Student: The target is a GrpB family protein from Hyphomicrobiales: MSAIKVVEYDPAWPGLFDGEKSRILELIGDMVDDIHHIGSTSVVGLYAKPKIDIDAVLRSDAVVADAVELVKSLANFTFHGDPYNDGMWTFTSGHGSYGTRLYLCGPENATHVKRVLFRDWLRTHPNDAAEYAALKRELAREANGDWKFYTAGKAEFFARIVRQASL

The starting minibinder, 89 residues long, is: SASGKLKKELEASLKLAKAFLELFRLLRDDDELSEDEKKEISIARRMREYLEEGGTDEQVEEVISELREMVAKPGPDFTNSALIVAGIR

Here is the predicted structure of the unmutated complex.
């Protein structure tokens, strides 16, 4: 079992997001209300796997199918459907040293709202962000590739954030 | 009735299965779904199908047992954390 590989925050990540955002907007921009860099690579100073996570919030549920079909036409994206049945249509792409995960969703999607809330909490609470960065590094060493161990440690941290934020 | 009790158990189990999926979605650091995530997706899908379209008592008992087995696997238990993050607890 390979080790879980998290890396230090890379200041190139915001630029990679901007590039991906521009490409997405060229294709479906007239359907998109908002586009967010989410996940650990969206918070300065966090250890993360080099994945650029992107939520594209479509202007209505009515355009979701059309937007999905347009993104499916791109050769470098693999479509995964809505595997969690939460209205997050999921695409992945590899770029050698980093990956892109693109999620298309309708307005006020519950998963999207929660992702933004956790991102914004960590962006505005530097001590919690630093603690999370240290935690992920420790778990990556201790888990020895055991994803249940890694997940449980992070879950405890985020449960504390929920309690503090009364989410 | 036994069928009524079983249906209530299925509803509660689906809520737990959904909380696990929401947690995995939030904390995901992997391009590929883990075997545990794939199994959880299958469990949640079948629970939804049985509630919406019907399932035999045996099918419902089996899928509830599968969720229990996943929770009981060796390793840290994050059930309470998942419920808190989902806003259930």
């Amino acid at each position: 079992m390979s080790a879980i590989k998290v890396v230090e925050y890379d200041p190139a990540w915001p630029g990679l997001f901007d590039g991906e955002k521009s490409r997405i907007l060229e294709l479906i921009g007239d359907m998109v209300d908002d586009i967010h860099h989410i996940g650990s690579t969206s918070v300065v100073g966090l250890y993360a796997k080099p994945k650029i996570d992107i939520d594209a919030v479509l202007r209505s549920d009515a355009v979701v199918a059309d937007a999905v079909e347009l993104v499916k036409s791109l050769a470098n994206f693999t479509f995964h459907g809505d595997p969690y049945n939460d209205g997050m249509w999921t695409f992945t792409s590899g770029h050698g040293s980093y990956g892109t995960r693109l999620y298309l969703c309708g307005p006020e999607n519950a998963t999207h709202v929660k992702r933004v809330l956790f991102r914004d909490w960590l962006r505005t609470h530097p001590n919690d962000a630093a603690e999370y960065a240290a935690l992920k590094r420790e778990l990556a060493r201790e888990a020895n590739g055991d994803w249940k161990f890694y997940t449980a440690g992070k879950a405890e941290f985020f449960a504390r954030i929920v309690r503090q934020a009364s989410l | 009735s036994a069928s009524g009790k079983l249906k209530k158990e299925l509803e509660a189990s689906l809520k737990l299965a959904k909380a696990f999926l929401e947690l995995f979605r939030l904390l995901r650091d992997d391009d590929e779904l883990s075997e545990d995530e794939k199994k959880e997706i299958s469990i949640a899908r079948r629970m939804r199908e049985y509630l919406e379209e019907g399932g035999t008592d045996e099918q419902v008992e089996e899928v509830i047992s599968e969720l229990r087995e996943m929770v009981a696997k060796p390793g840290p238990d994050f059930t309470n954390s998942a419920l808190i993050v989902a806003g259930i607890r």

Where do they meet?

Tutor: Every structure and binding outcome here is a computed prediction, not a measurement. The binder's helix 1 sets R25 against target Y84, M88 and Y103, with a salt bridge to D86, and L27 against target K154, A155 and F158. The following loop offers D29 and D31 to target lysines. Helix 2 meets target P83 to N85, and helix 4 lies along the target helix around A155.

Student: Do L to K at position 21, R to Y at 25, I to L at 41 and S to E at 81 make a better binder?

Tutor: No, it is predicted to be much poorer. The original L21, I41 and S81 touch target Y84, P83 and A155 respectively, and tyrosine cannot replace R25's salt bridge. The mutant has no reliable placement, so contacts cannot settle the cause.

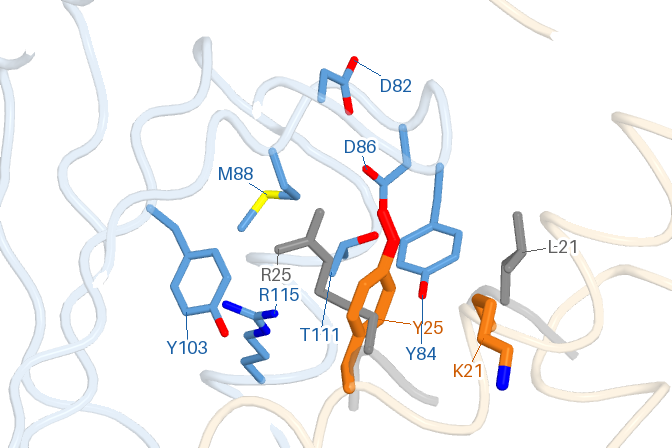
R to Y at 25 and L to K at 21, with old side chains gray, new ones orange, and target residues including Y84, D86 and Y103 blue. In every panel, a dashed line is a polar contact in that particular model; only those that persist from model to model count as bonds in the text.

Student: Weaker or stronger: F to Y at position 24, D to S at 30, E to V at 40 and S to D at 42?

Tutor: Stronger in the prediction, making this the best design so far. Position 24 leaves target T151, and 30 gives up target W147 and only brushes R101. Positions 40 and 42 have no steady contact either way. Binder R28 gains a hydrogen bond to target Y84, but the contacts offer no clear explanation.

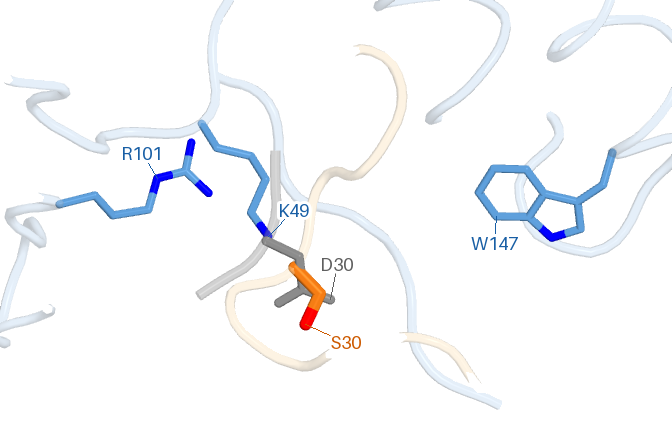
D to S at 30, with target K49, R101 and W147.

Student: On that background, are K to R at position 7, E to L at 22, R to D at 28 and P to L at 74 affinity-enhancing or affinity-reducing?

Tutor: Expected to be enhancing, so this becomes the best design so far. Position 28 loses its hydrogen bond to target Y84 but no longer puts a positive charge beside R101, which may relieve repulsion. Position 22 loses its salt bridge to target K114, while binder D31 gains one to target K49. Positions 7 and 74 make little or no contact.

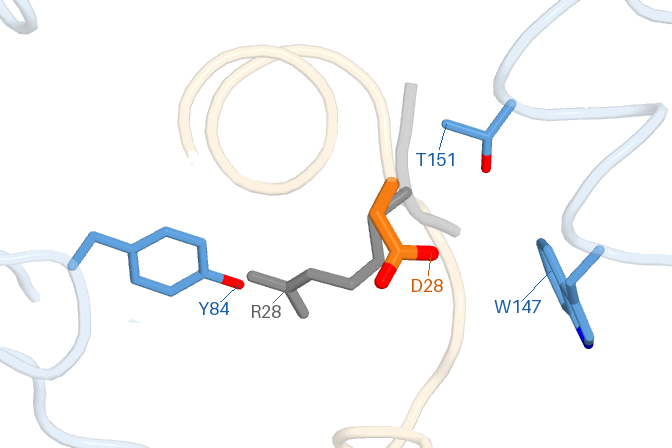
R to D at 28, with target Y84, W147 and T151.

Student: Do D to L at position 28, S to E at 30, D to S at 31 and E to A at 37 improve on that?

Tutor: No, predicted binding is much poorer. Position 28 stays marginal and 30 still touches target W147, but S31 loses the salt bridges to target K49 and K51, and A37 cannot hydrogen-bond to target Y84. Those polar losses plausibly matter.

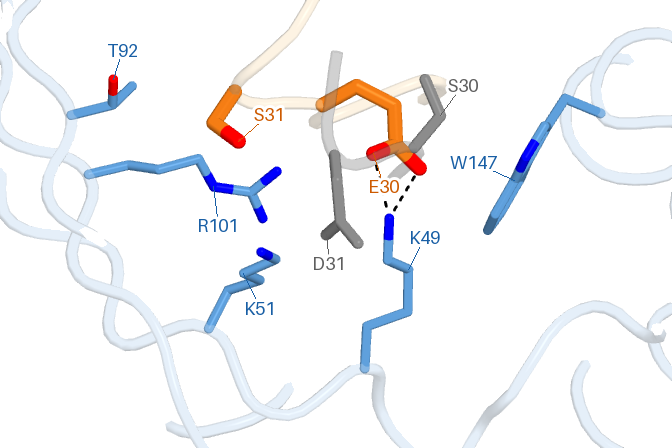
S to E at 30 and D to S at 31, old binder overlaid on the new pose, with target K49, K51 and W147.

Student: Weaker or stronger: Y to V at position 24, R to M at 25, L to V at 27 and I to M at 84?

Tutor: Much weaker, as modelled. M25 keeps arginine's packing but loses the salt bridge to target D86, suggesting that the charge matters. The shorter V27 loses target A155, and V24 leaves target Y84, although M84 adds target A159. Binder D31 also loses both salt bridges.

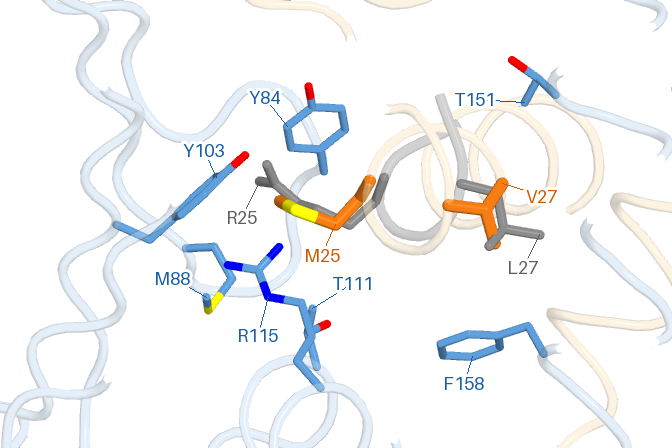
R to M at 25 and L to V at 27, with target M88, Y103 and F158.

Student: Do L to F at position 26, L to F at 27, E to D at 37 and D to S at 77 enhance or reduce affinity?

Tutor: They are expected to reduce it greatly. F26 adds target T111, K114 and R115, but F27's backbone hydrogen bond moves from target K154 to T151. D37 loses the hydrogen bond to target Y84, perhaps for lack of reach. Position 77 loses only a glancing contact.

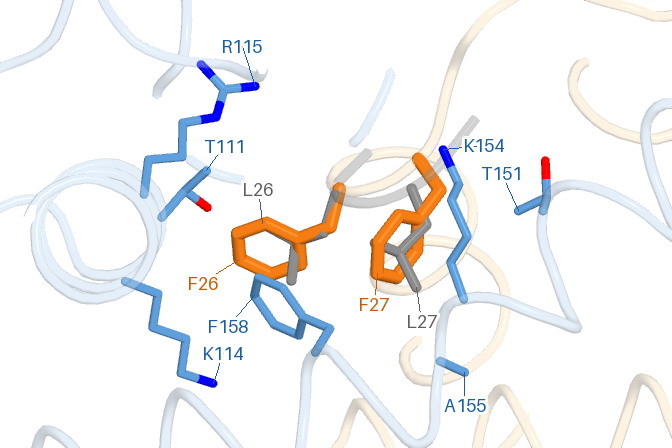
L to F at 26 and 27, with target K114, K154 and F158.

Student: Is the binder better with L to Y at position 21, R to M at 25, L to Y at 26 and D to N at 28?

Tutor: No, it is predicted to be poorer. Y21 keeps target Y84, Y26 packs more widely, and N28's backbone bonds to target K51. However, the salt bridges from binder 25 to target D86 and binder 31 to target K51 disappear, which may outweigh those gains.

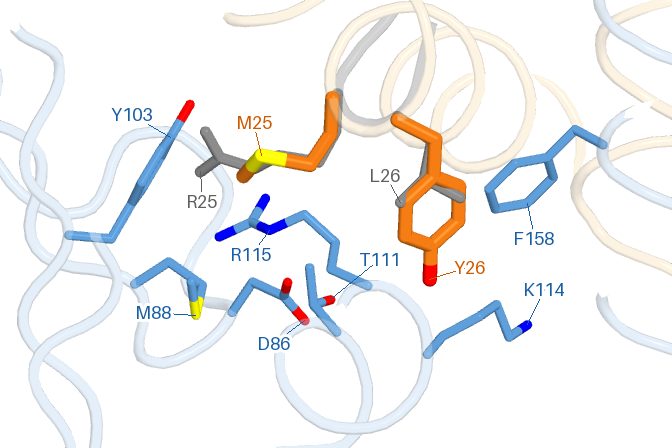
R to M at 25 and L to Y at 26, with target D86, K114 and F158.

Student: Weaker or stronger: I to W at position 41, R to N at 48, K to D at 73 and I to Y at 84?

Tutor: Much weaker, by prediction. N48 loses target N85, and 73 remains marginal. Yet W41 hydrogen-bonds to the backbone of target P83, and the new tyrosine to target R163, so the contacts do not explain so large a drop.

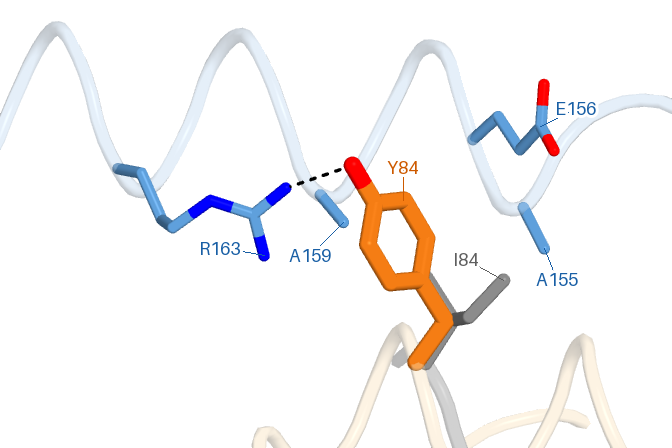
I to Y at binder position 84, with target E156, A159 and R163.

Student: Are Y to A at position 24, L to F at 27, D to N at 29 and S to D at 81 enhancing or reducing?

Tutor: Expected to be reducing. The binder shifts, with F27 reaching target G39, F118 and Y132. A24 only grazes target Y84, and neutral N29 loses the salt bridge to target K154. A new bridge from D81 to target R163 apparently does not compensate.

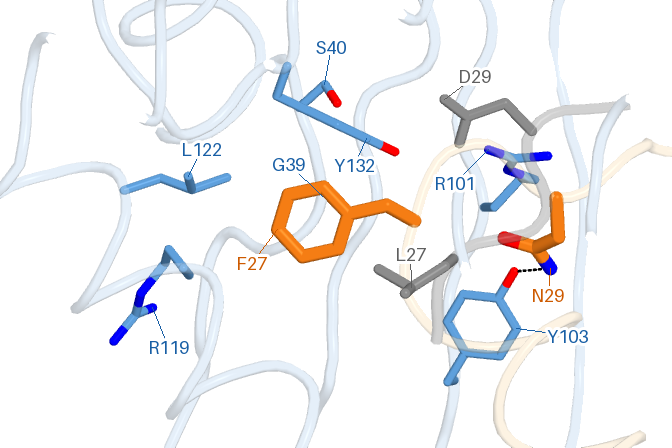
L to F at 27 and D to N at 29, old binder overlaid on the new pose, with target R101, Y103 and Y132.

Student: Do D to A at position 28, D to W at 29, D to R at 31 and S to F at 81 make a better binder?

Tutor: No, a much poorer one is predicted. The binder moves, W29 leaves target W147 and Y150 for G39, and the loop's salt bridges to target K49, K51 and K154 vanish. F81 finds new packing, but a loop stripped of these acids probably suits the lysines badly.

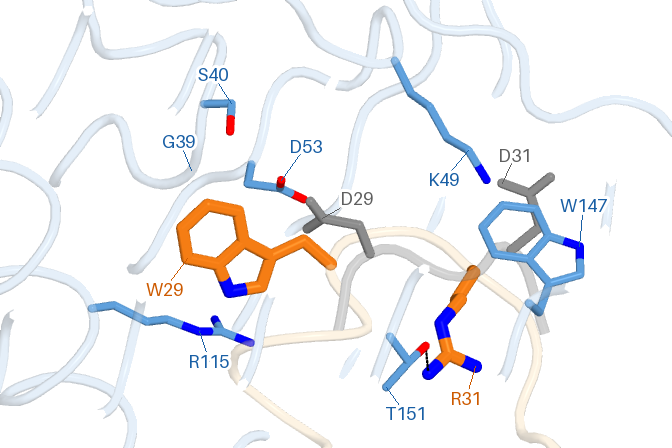
D to W at 29 and D to R at 31, old binder overlaid on the new pose, with target G39, K49 and W147.

Student: Weaker or stronger: R to M at position 25, L to R at 27, D to Y at 29 and D to T at 36?

Tutor: Computed to be much weaker. In a shifted pose, 25 and 29 lose their salt bridges to target D86 and K154. R27 abandons leucine's hydrophobic contacts and sits near target R101, where repulsion is likely. Position 36 loses only a faint contact.

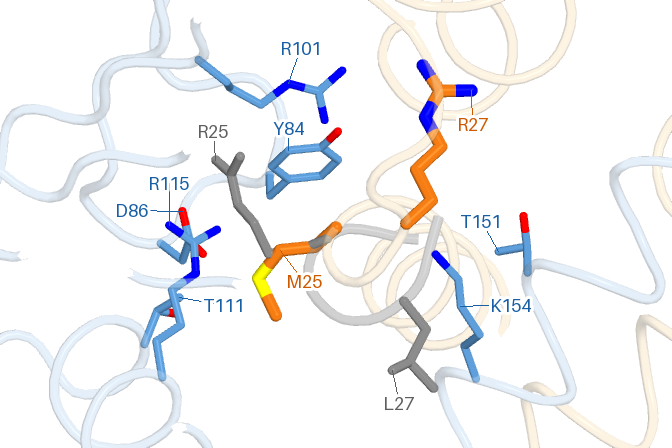
R to M at 25 and L to R at 27, with target D86, R101 and K154.

Student: Do D to Q at position 28, D to M at 29, S to I at 81 and I to M at 84 enhance or reduce affinity?

Tutor: A large reduction is expected. M29 still lies against target W147 and Y150 but cannot pair with K154's charge, and I81 loses serine's hydrogen bond to the backbone of target A152. New contacts from Q28 to target Y103 and M84 to target R163 seem insufficient replacements.

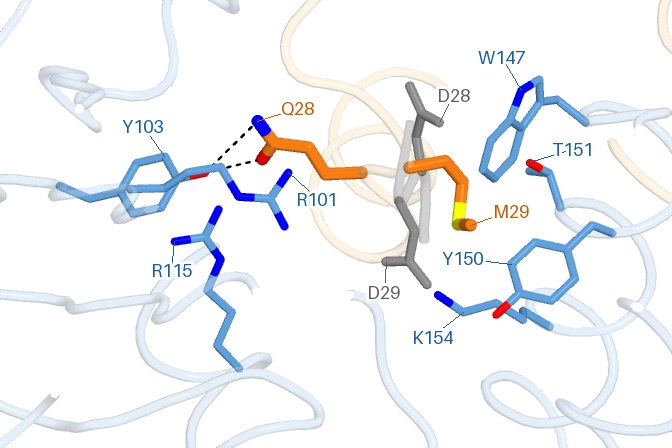
D to M at 29 and D to Q at 28, with target Y103, W147 and K154.

Student: Is the binder better with A to M at position 17, E to K at 53, S to K at 81 and R to L at 89?

Tutor: No, they are predicted to be on par, so the best design so far stays. Only 81 touches the target, trading its hydrogen bond for wider packing along target A152, A155 and E156. That bond therefore looks replaceable.

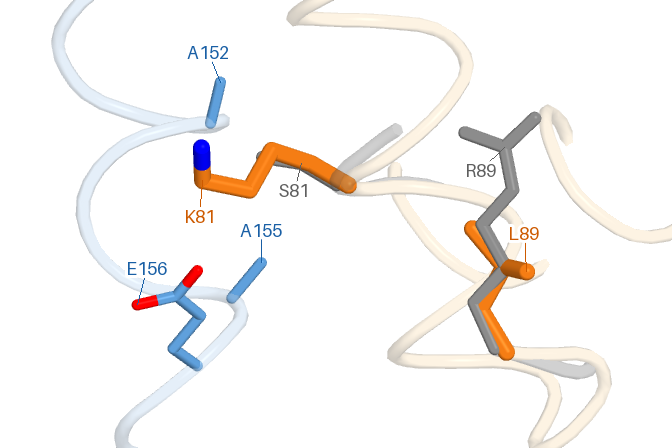
S to K at 81 and R to L at 89, with target A152, A155 and E156.

Student: Weaker or stronger: R to F at position 25, D to Q at 29, L to F at 33 and F to Q at 78?

Tutor: Much weaker in the model. The salt bridges to target D86 and K154 go, Q78 loses target T151, and the pose changes, taking binder L27 off target K154 and A155. F33 reaches target H80 and P83, apparently too little in return.

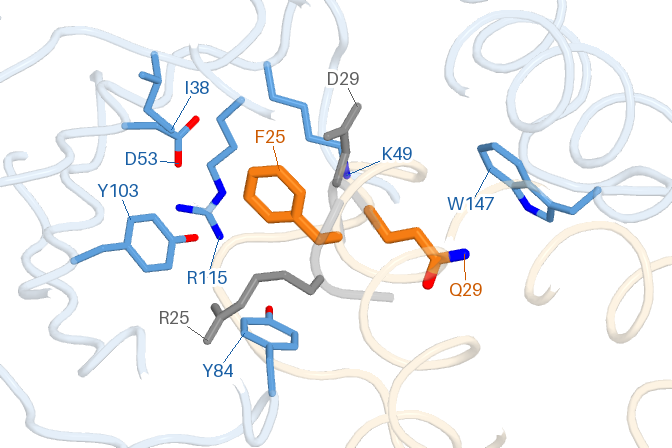
R to F at 25 and D to Q at 29, with target K49, Y84 and Y103.

Student: Are Y to E at position 24, L to F at 27, S to D at 30 and R to E at 48 enhancing or reducing?

Tutor: Expected to be reducing. E24 keeps target Y84, but 27 and 30 lose their backbone hydrogen bonds to target K154 and R101, and E48 hardly reaches target N85. The bulkier F27 may unsettle the neighbouring loop.

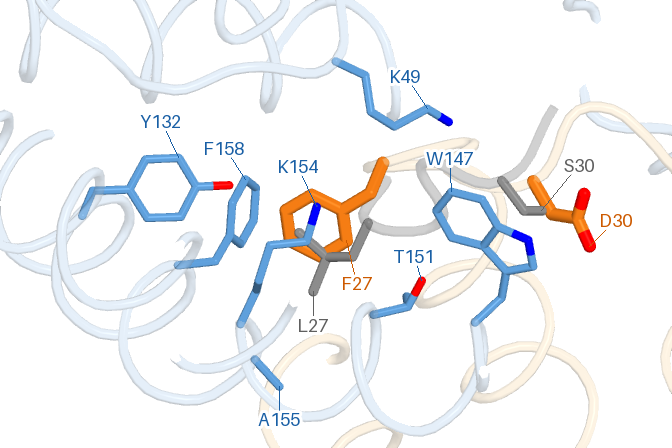
L to F at 27 and S to D at 30, with target W147, K154 and F158.

Student: Do A to P at position 12, S to D at 30, T to S at 56 and L to F at 74 make a better binder?

Tutor: No, predicted binding is poorer. D30 leaves target W147 and forms a salt bridge with R101, and F74 rests on target K148, but binder D31 loses its bridge to target K51. Positions 12 and 56 have no steady contact, though proline may disturb helix 1.

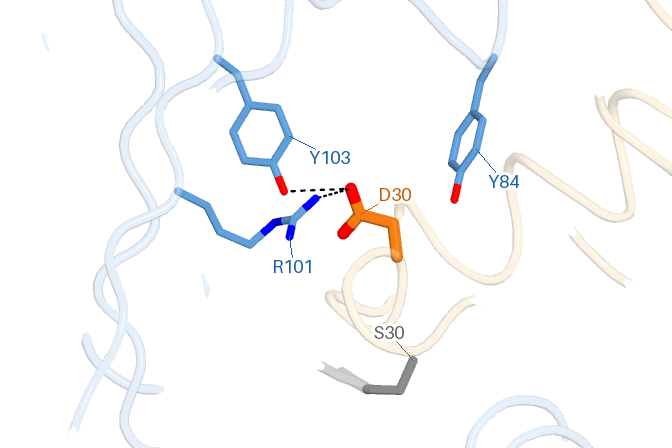
S to D at 30, old binder overlaid on the new pose, with target Y84, R101 and Y103.

Student: Which design is best overall?

Tutor: The one carrying R7, L22, Y24, D28, S30, V40, D42 and L74, predicted to bind far better than the start: SASGKLRKELEASLKLAKAFLLLYRLLDDSDELSEDEKKVIDIARRMREYLEEGGTDEQVEEVISELREMVAKLGPDFTNSALIVAGIR

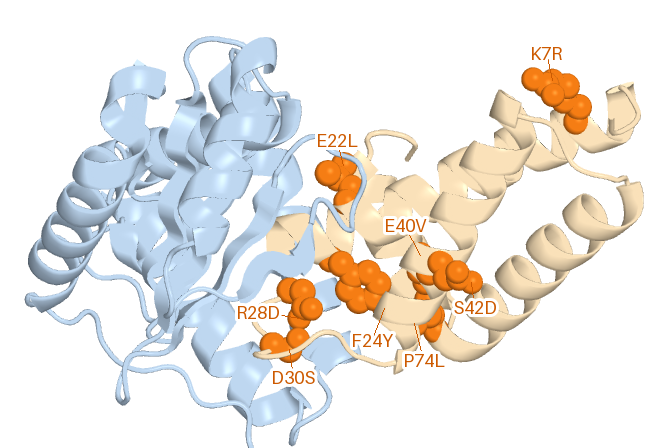
The final complex, target pale blue and binder pale orange, with side chains that differ from the start as orange spheres.

Student: What does this target want from a binder?

Tutor: The mutations come in groups, so individual roles are inferred. The predictions favor arginine at 25, packing among target Y84, M88 and Y103 while pairing with D86, and leucine at 27 against target K154, A155 and F158. They favor an acidic loop, with D29 and D31 meeting target K154, K49 and K51, aspartate over arginine at 28, and a small serine at 30. Around this core, binder E37 hydrogen-bonds to target Y84, I41 and R48 cover target P83 and N85, and F78 rests on target K148 and T151.

They disfavor removing the charges at 25, 29 or 31, placing positive charge near target R101, and putting aromatic rings at 26 or 27. Extra packing is no dependable substitute for those matched charges.